Q: Which surface of the target does this minibinder cover? The target is a Ubiquitin-like protease family profile domain-containing protein from Synchytrium.

Target sequence: MPYLSYGDVQLSRDDVELLKAPNWINDSLIEFYYEYLERELFPTSSGICFLRPALVQLIAHQEDPTQLKHALPTDLQHQRAIFCPLTDVTDNSAGGSHWSLLVFFRDTNTFYYYDSYGNYNVPSAKYKLAKLYAAFTNDTSSAPAFAEVTTPSQINGYDCGCYVLAISDILAKRLHSVFSSRKSVEVTGKPGDLAQWNISKLLPPEEIHQYRERVRQLIEELRN

Starting binder sequence: KSKEERLRLQIIYSYELAIKKVPPGSPLQQLLKEKASKVPSGNYEQLRTQKREVKKDFRLVFR

The two are predicted to dock like this:
Amino acid sequence: MPYLSYGDVQLSRDDVELLKAPNWINDSLIEFYYEYLERELFPTSSGICFLRPALVQLIAHQEDPTQLKHALPTDLQHQRAIFCPLTDVTDNSAGGSHWSLLVFFRDTNTFYYYDSYGNYNVPSAKYKLAKLYAAFTNDTSSAPAFAEVTTPSQINGYDCGCYVLAISDILAKRLHSVFSSRKSVEVTGKPGDLAQWNISKLLPPEEIHQYRERVRQLIEELRN
Amino acid sequence: KSKEERLRLQIIYSYELAIKKVPPGSPLQQLLKEKASKVPSGNYEQLRTQKREVKKDFRLVFR
């Protein structure tokens, strides 16, 4: 019996216990939060896609990701922004894996990389880019741009998942606002436009820490 | 493709990757093959449960 059943997601009590610091946020908690964002705030009709961590990994490990088309969301190739949580498992660490975030913005044909631990996952991200790009565009002959975005450093060893959630919130809200406006997004079509969005001031450690309680309260509200 | 079929294919393809990664004939490979053969058709609730299982197995293999 799951602790929470919500949309396509089931959370166990063990998953929810990971919200207590200093535990690492796992892939199921990110999947839950993305299910919530998609169902309640940013449906796929908004042009924003929140890929779940397991699907990112499935795509990244395929020899030919274009052969996954029936396993992928049906309008993935038309989504303007695609959020891709990344983990780079380094060993059997008890705390889990380091989380970082790739956001593909179709308007600039660019992957934007966010990492609260500097550039720890950049080699893994660059390796996975071709696979993700092929799945998102059905194009195996071109390469997208890759931009490392300045991201505040986490002040502890366990909050990287909270940074992924916080950055996803900020970017999705801004993109949704831009996509919904009467004005064109030509300003965001320039190389590095998302990289010029100064989000660092919105990511102080106390804000990041609040995500654990925010997610816990959301889970309790949805359990009713 | 229906939501159920997309989920089923994600599970199947994930098992196929994990099976290729482990040593041929190992106890783990046999377990993964057995789990893959039992992925249901048209049972969304069982597919949701199986999704959790394949995520655990995938992490174990690709860590």
């Amino acid at each position: 019996m799951p602790y929470l059943s919500y949309g396509d997601v089931q959370l166990s009590r063990d998953d929810v216990e990971l919200l207590k610091a200093p535990n690492w946020i796992n892939d199921s908690l990110i999947e839950f939060y993305y299910e919530y964002l998609e169902r309640e705030l940013f449906p796929t009709s908004s042009g924003i896609c929140f890929l779940r961590p397991a699907l990112v990994q499935l795509i990244a490990h395929q020899e030919d990701p274009t052969q996954l088309k029936h396993a992928l969301p049906t309008d993935l190739q038309h989504q303007r922004a695609i959020f891709c949580p990344l983990t780079d498992v380094t060993d059997n660490s008890a705390g889990g894996s380091h989380w970082s975030l790739l956001v593909f913005f179709r308007d600039t044909n660019t992957f934007y990389y966010y990492d609260s631990y500097g550039n720890y996952n950049v080699p893994s991200a660059k390796y996975k880019l071709a696979k993700l790009y092929a799945a998102f565009t059905n194009d195996t002959s071109s390469a997208p741009a890759f931009a490392e975005v300045t991201t505040p450093s986490q002040i502890n060893g366990y909050d990287c998942g909270c940074y992924v959630l916080a950055i996803s919130d900020i970017l999705a809200k801004r993109l949704h606002s831009v996509f919904s406006s009467r004005k064109s997004v030509e300003v965001t079509g320039k190389p590095g436009d998302l990289a010029q969005w100064n989000i660092s001031k919105l990511l102080p450690p106390e804000e990041i820490h609040q995500y654990r309680e925010r997610v816990r309260q959301l889970i309790e509200e949805l359990r009713n | 493709k229906s939501k159920e079929e997309r989920l089923r294919l994600q599970i199947i393809y994930s098992y196929e990757l994990a099976i290729k990664k482990v040593p041929p004939g190992s106890p783990l490979q046999q377990l993964l093959k057995e789990k893959a053969s039992k992925v249901p058709s048209g049972n969304y609730e069982q597919l949701r449960t199986q999704k959790r299982e394949v995520k655990k197995d995938f992490r174990l293999v690709f860590r």

A: The binder's first helix lies across a largely nonpolar patch around target L55, L58, L68 and A71. Its third helix runs from the target's strand at V9 and Q10, past acidic D27 and E31, to H61. All structures and binding effects here are computed by a model, not measured in a laboratory.

Q: What do the binder substitutions R6→E, K55→R and F58→Y do?

A: They are predicted to impair binding severely, leaving no reliable placement on the target. In the parent sequence, R6 rests on target T74, F58 meets target Q57, and K55 bonds with target S28 and E31. No single substitution can be blamed.

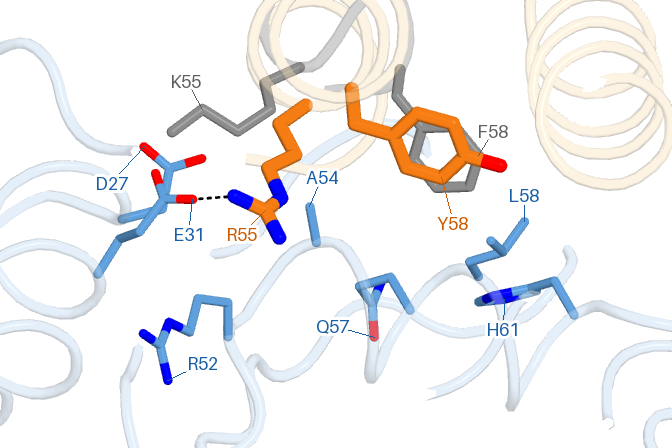
K55→R and F58→Y near target D27, E31 and Q57, with old side chains gray, new ones orange and target residues blue. Only one of the repeated predictions is pictured each time, with dashes for its possible hydrogen bonds; a bond that most other predictions lack is treated as absent in the text.

Q: What about Y13→S, T49→H and R63→S?

A: Predicted binding is essentially unchanged. Serine 13 keeps target L58 but loses L68 and A71, while H49 only grazes the target. New contacts, including the binder's S63 with target T90, may compensate.

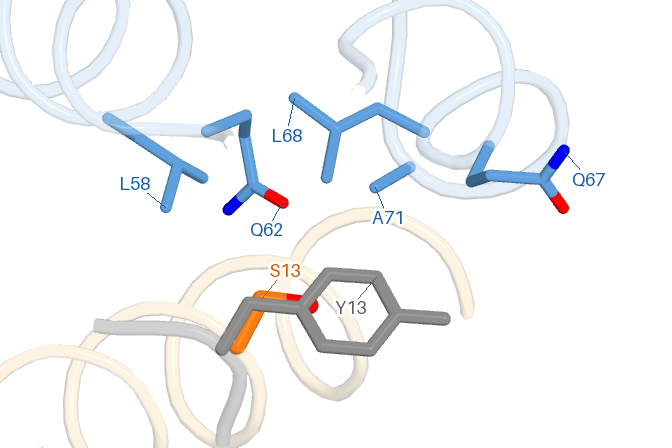
Y13→S beside target L58, L68 and A71.

Q: And K3→R with S14→T?

A: This variant is predicted to improve binding and becomes the parent sequence. In the first helix, R3 keeps lysine's salt bridge to target D8 and adds E35 and E38, despite positive target R39 and R52 nearby. Arginine's broad charged group plausibly suits this acidic cluster, though T14, still skimming target L58, could contribute.

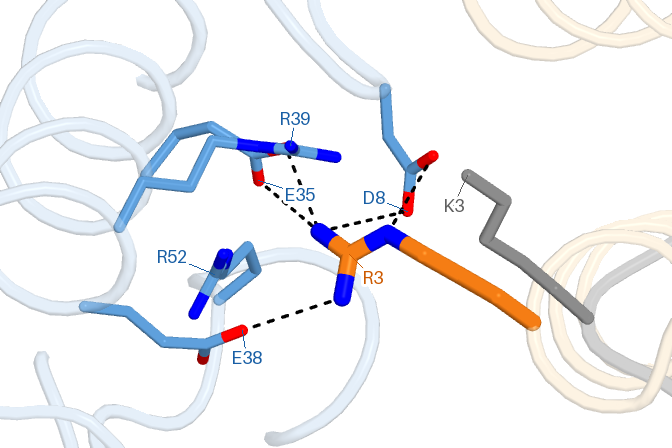
K3→R among target D8, E35, E38, R39 and R52.

Q: How do Y13→Q and F62→Y fare?

A: They leave predicted binding about level. Glutamine 13 retains target L58 and L68 but not A71, and Y62 meets target H61 as phenylalanine does. Position 13 apparently can do without a ring.

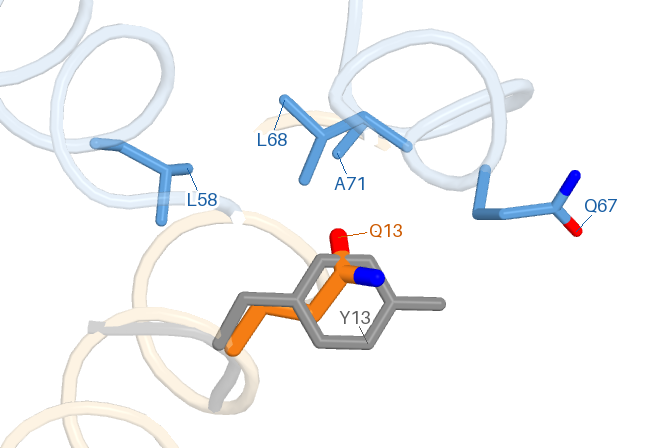
Y13→Q near target L58, L68 and A71.

Q: What happens with R3→A, L9→N and Q10→W?

A: The variant is predicted to impair binding drastically, and its position becomes uncertain. Alanine cannot form R3's salt bridges, asparagine is more polar than the leucine against target H70 and A71, and tryptophan may crowd the spot where glutamine hydrogen-bonds to target A71's backbone. Any could be responsible.

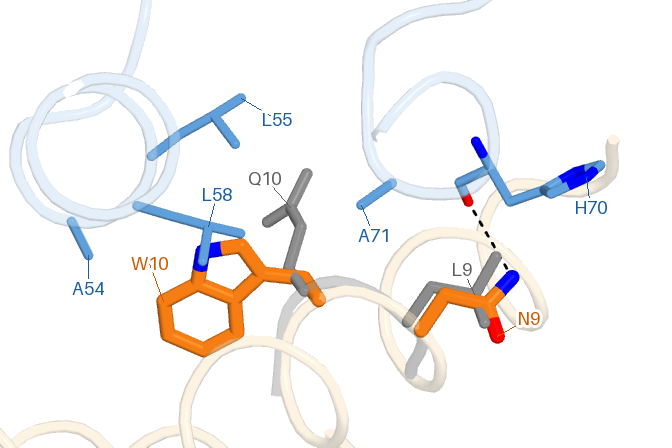
Q10→W and L9→N near target L55, L58, H70 and A71.

Q: And R6→I, T14→S and F62→V?

A: These are predicted to impair binding greatly, with no dependable docking. The parent's R6 lies along the target loop at A71, L72 and P73, and its F62 against target H61. Shorter, branched replacements may not reach. Serine 14 merely restores the starting residue.

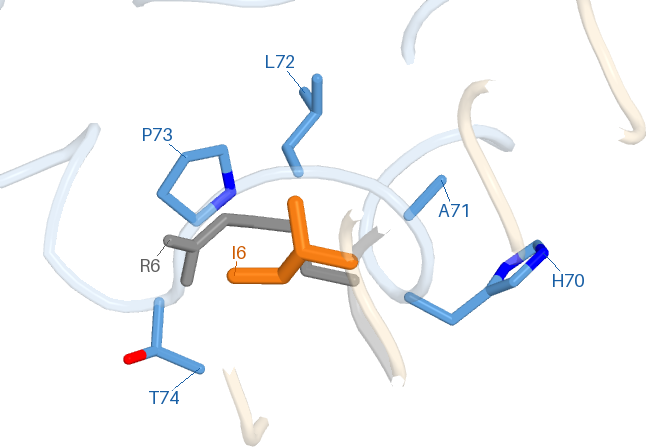
R6→I beside target A71, L72 and P73.

Q: What follows from R6→G, R48→E and R52→K?

A: The combination is predicted to impair binding sharply. Glycine 6 all but leaves the target loop. In the third helix, E48 loses arginine's contacts with target G7 and D8, whose negative charge may repel it. K52 keeps the bonds to target D15 and Q10 but loses S28.

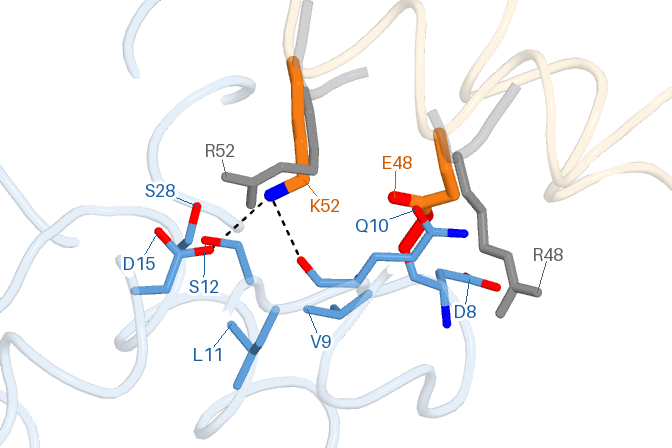
R48→E and R52→K near target D8, Q10, D15 and S28.

Q: What does Q50→D do alone?

A: It is predicted to improve binding, and is carried forward. Neither side chain at this third-helix position makes lasting contact with the target. Binder L7 newly meets target D8, but the contacts do not readily explain the gain.

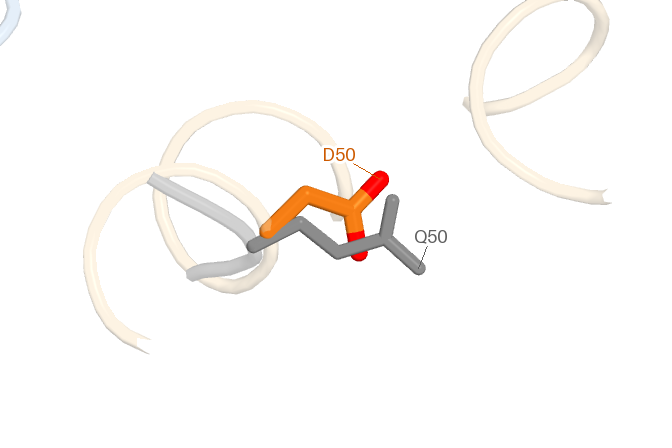
Q50→D, with no target residue close enough to draw.

Q: How about L9→K, Y13→H and F62→Y?

A: They are predicted to impair binding heavily. The binder shifts: K9 loses target A71 and only brushes H70, while H13 loses target L58 and A71. Y62 stays on target H61. Since earlier variants tolerate Y62 and polar residues at 13, suspicion falls on lysine replacing the nonpolar leucine, without proof.

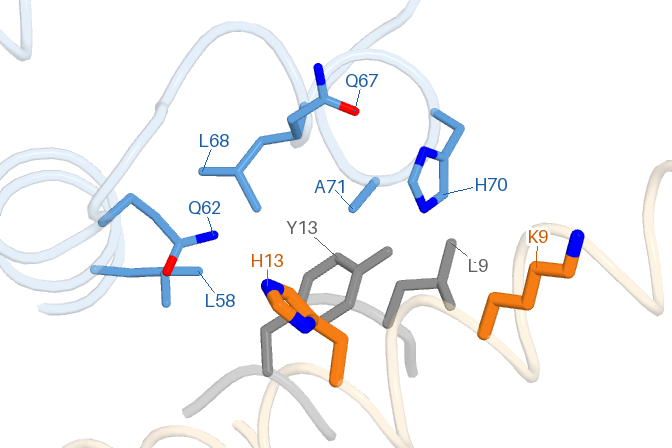
Y13→H and L9→K near target L58, L68, H70 and A71.

Q: And F58→L with R59→F?

A: This pair is predicted to impair binding. Leucine 58 mostly gives up the ring's contact with target Q57 and H61, and uncharged F59 forfeits the salt bridge to target D27. Either loss could matter.

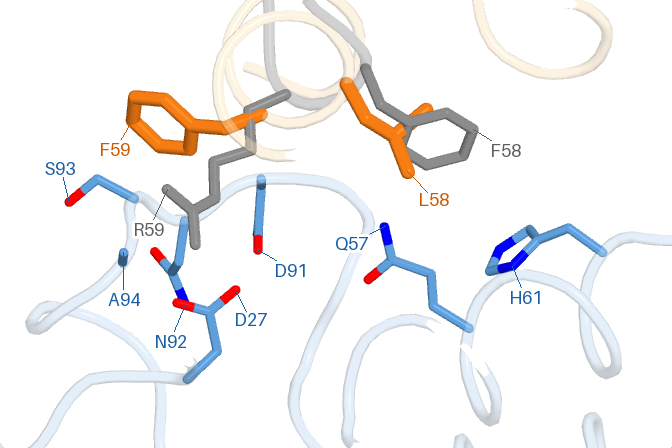
R59→F and F58→L near target D27, Q57 and H61.

Q: What comes of K1→V, Y44→R and K51→Y?

A: Together they are predicted to improve binding, making this the parent sequence. V1 still meets target H70, and R44 loses tyrosine's hydrogen bonds to target G7 and D8. Y51 trades a salt bridge to target E31 and a bond to D8's backbone for packing against E31 and A54. Binder E45 also gains a hydrogen bond to target S5. Better packing may outweigh the lost bonds, but no substitution is isolated.

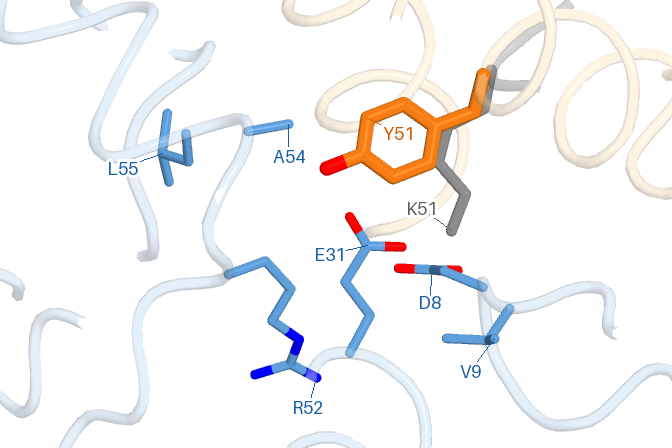
K51→Y near target D8, E31 and A54.

Q: What about I12→L and K38→R?

A: Predicted binding hardly moves. Both are conservative substitutions, in the first and second helices, and neither position engages the target before or after.

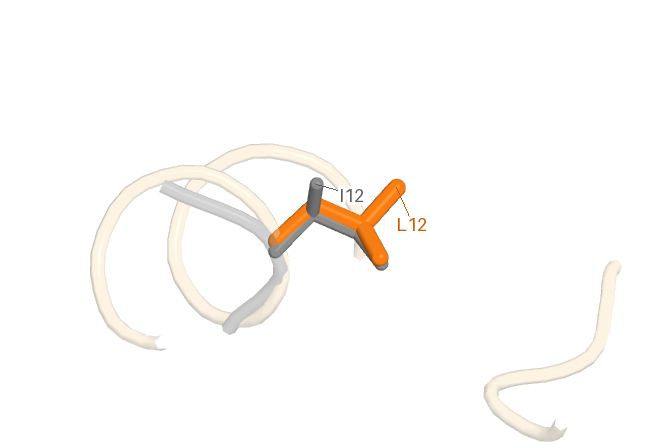
I12→L, with no target residue within drawing range.

Q: And Y13→F, K35→R and R48→L?

A: The variant is predicted to impair binding. F13 preserves tyrosine's contacts and position 35 stays off the interface, so L48 is the likeliest cause. It still touches target D8 and Q10, but loses S5 and cannot donate arginine's hydrogen bond to the G7 backbone.

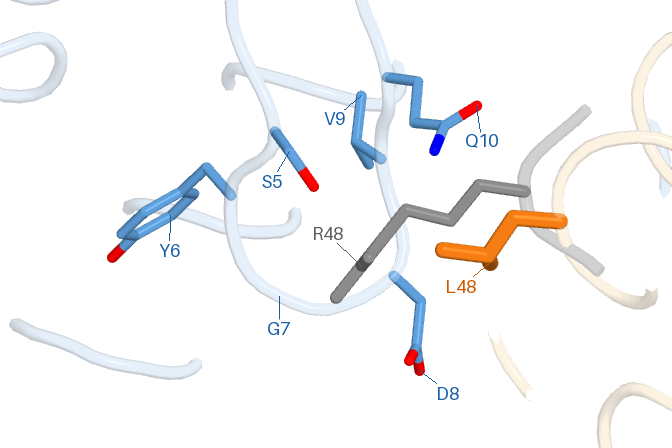
R48→L beside target S5, G7, D8 and Q10.

Q: How do R6→L and F58→I fare?

A: They are predicted to impair binding. Leucine 6 keeps only target A71, losing L72, P73 and a hydrogen bond to T74. Isoleucine 58 comes away from target Q57 and H61. Both seem to lack the necessary reach.

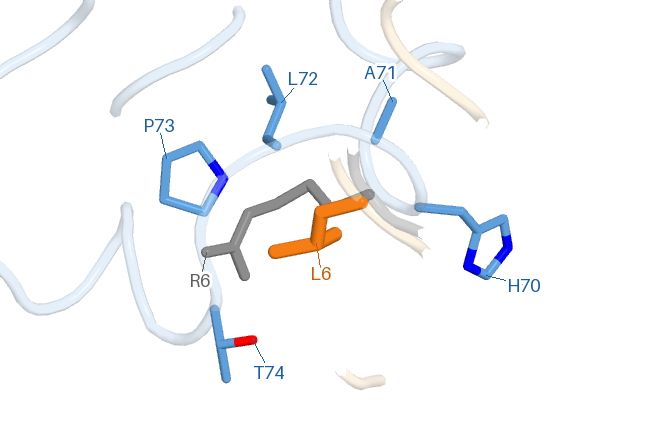
R6→L along the target loop from H70 to T74.

Q: What do R3→E, R52→Y and R63→F do?

A: These are predicted to impair binding substantially. E3 loses the salt bridges to target D8, E35 and E38, whose charge it now shares. Y52 swaps its salt bridge with target D15 for a hydrogen bond and loses S28. F63 gains extensive contact, including target P53 and W99, without rescuing the variant.

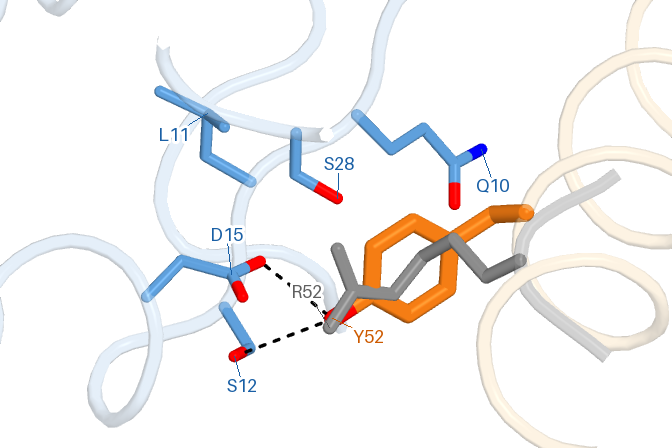
R52→Y near target Q10, S12, D15 and S28.

Q: And R63→G alone?

A: It makes no appreciable difference to predicted binding. The terminal arginine has no stable partner and glycine only skims target V89 and A94, so this side chain appears dispensable.

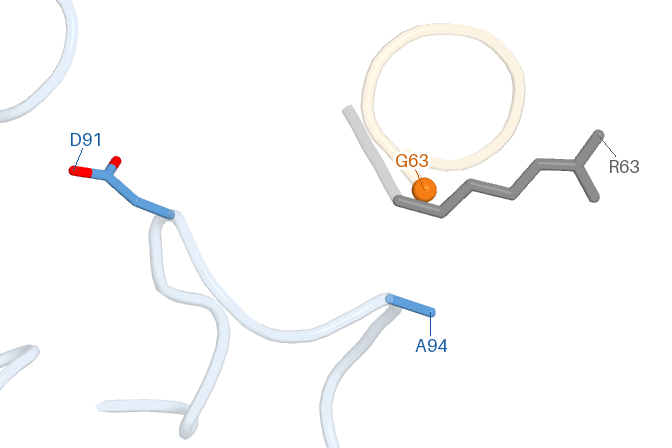
R63→G near target D91 and A94.

Q: What about R6→Y with E45→R?

A: The pair is predicted to impair binding severely. Y6 still covers target A71, L72 and P73 but lacks the hydrogen bond to T74. R45 loses glutamate's hydrogen bonds to target S5 and Q10, perhaps because arginine's side chain donates such bonds rather than accepting them. The two effects cannot be separated.

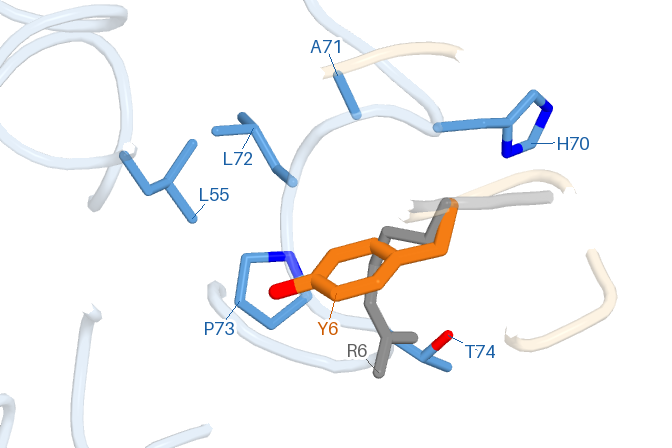
R6→Y beside target A71, L72, P73 and T74.

Q: Which design is best overall?

A: The one carrying K1→V, K3→R, S14→T, Y44→R, Q50→D and K51→Y. It is predicted to improve binding greatly over the start, with a confidently modelled interface.

Final binder sequence: VSREERLRLQIIYTYELAIKKVPPGSPLQQLLKEKASKVPSGNREQLRTDYREVKKDFRLVFR

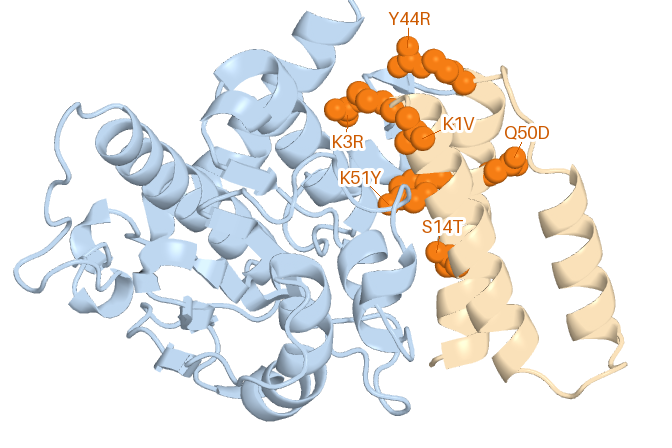
The final complex, target pale blue and binder pale orange, with side chains that differ from the start as orange spheres.

Q: What does this target want from a binder?

A: The predictions favor long, positive side chains facing its acids: binder R3 at target D8, E35 and E38, binder R52 at D15, and binder K55 and R59 around D27. Along the target's strand and adjoining loop, they favor hydrogen bonding from binder E45 and R48. Against the target's L55-to-T74 region, they favor arginine at 6, nonpolar leucine at 9, glutamine at 10, and aromatic rings at 58 and 62. Tyrosine at 51 and aspartate at 50 belong to improved variants, while 12, 13, 38 and 63 tolerate some change.

The predictions disfavor variants that replace R6, remove the positive charge at 3, 48 or 59, make 9 polar, or put aliphatic residues at 58. Most of these substitutions come in combinations, so their individual effects remain inferences.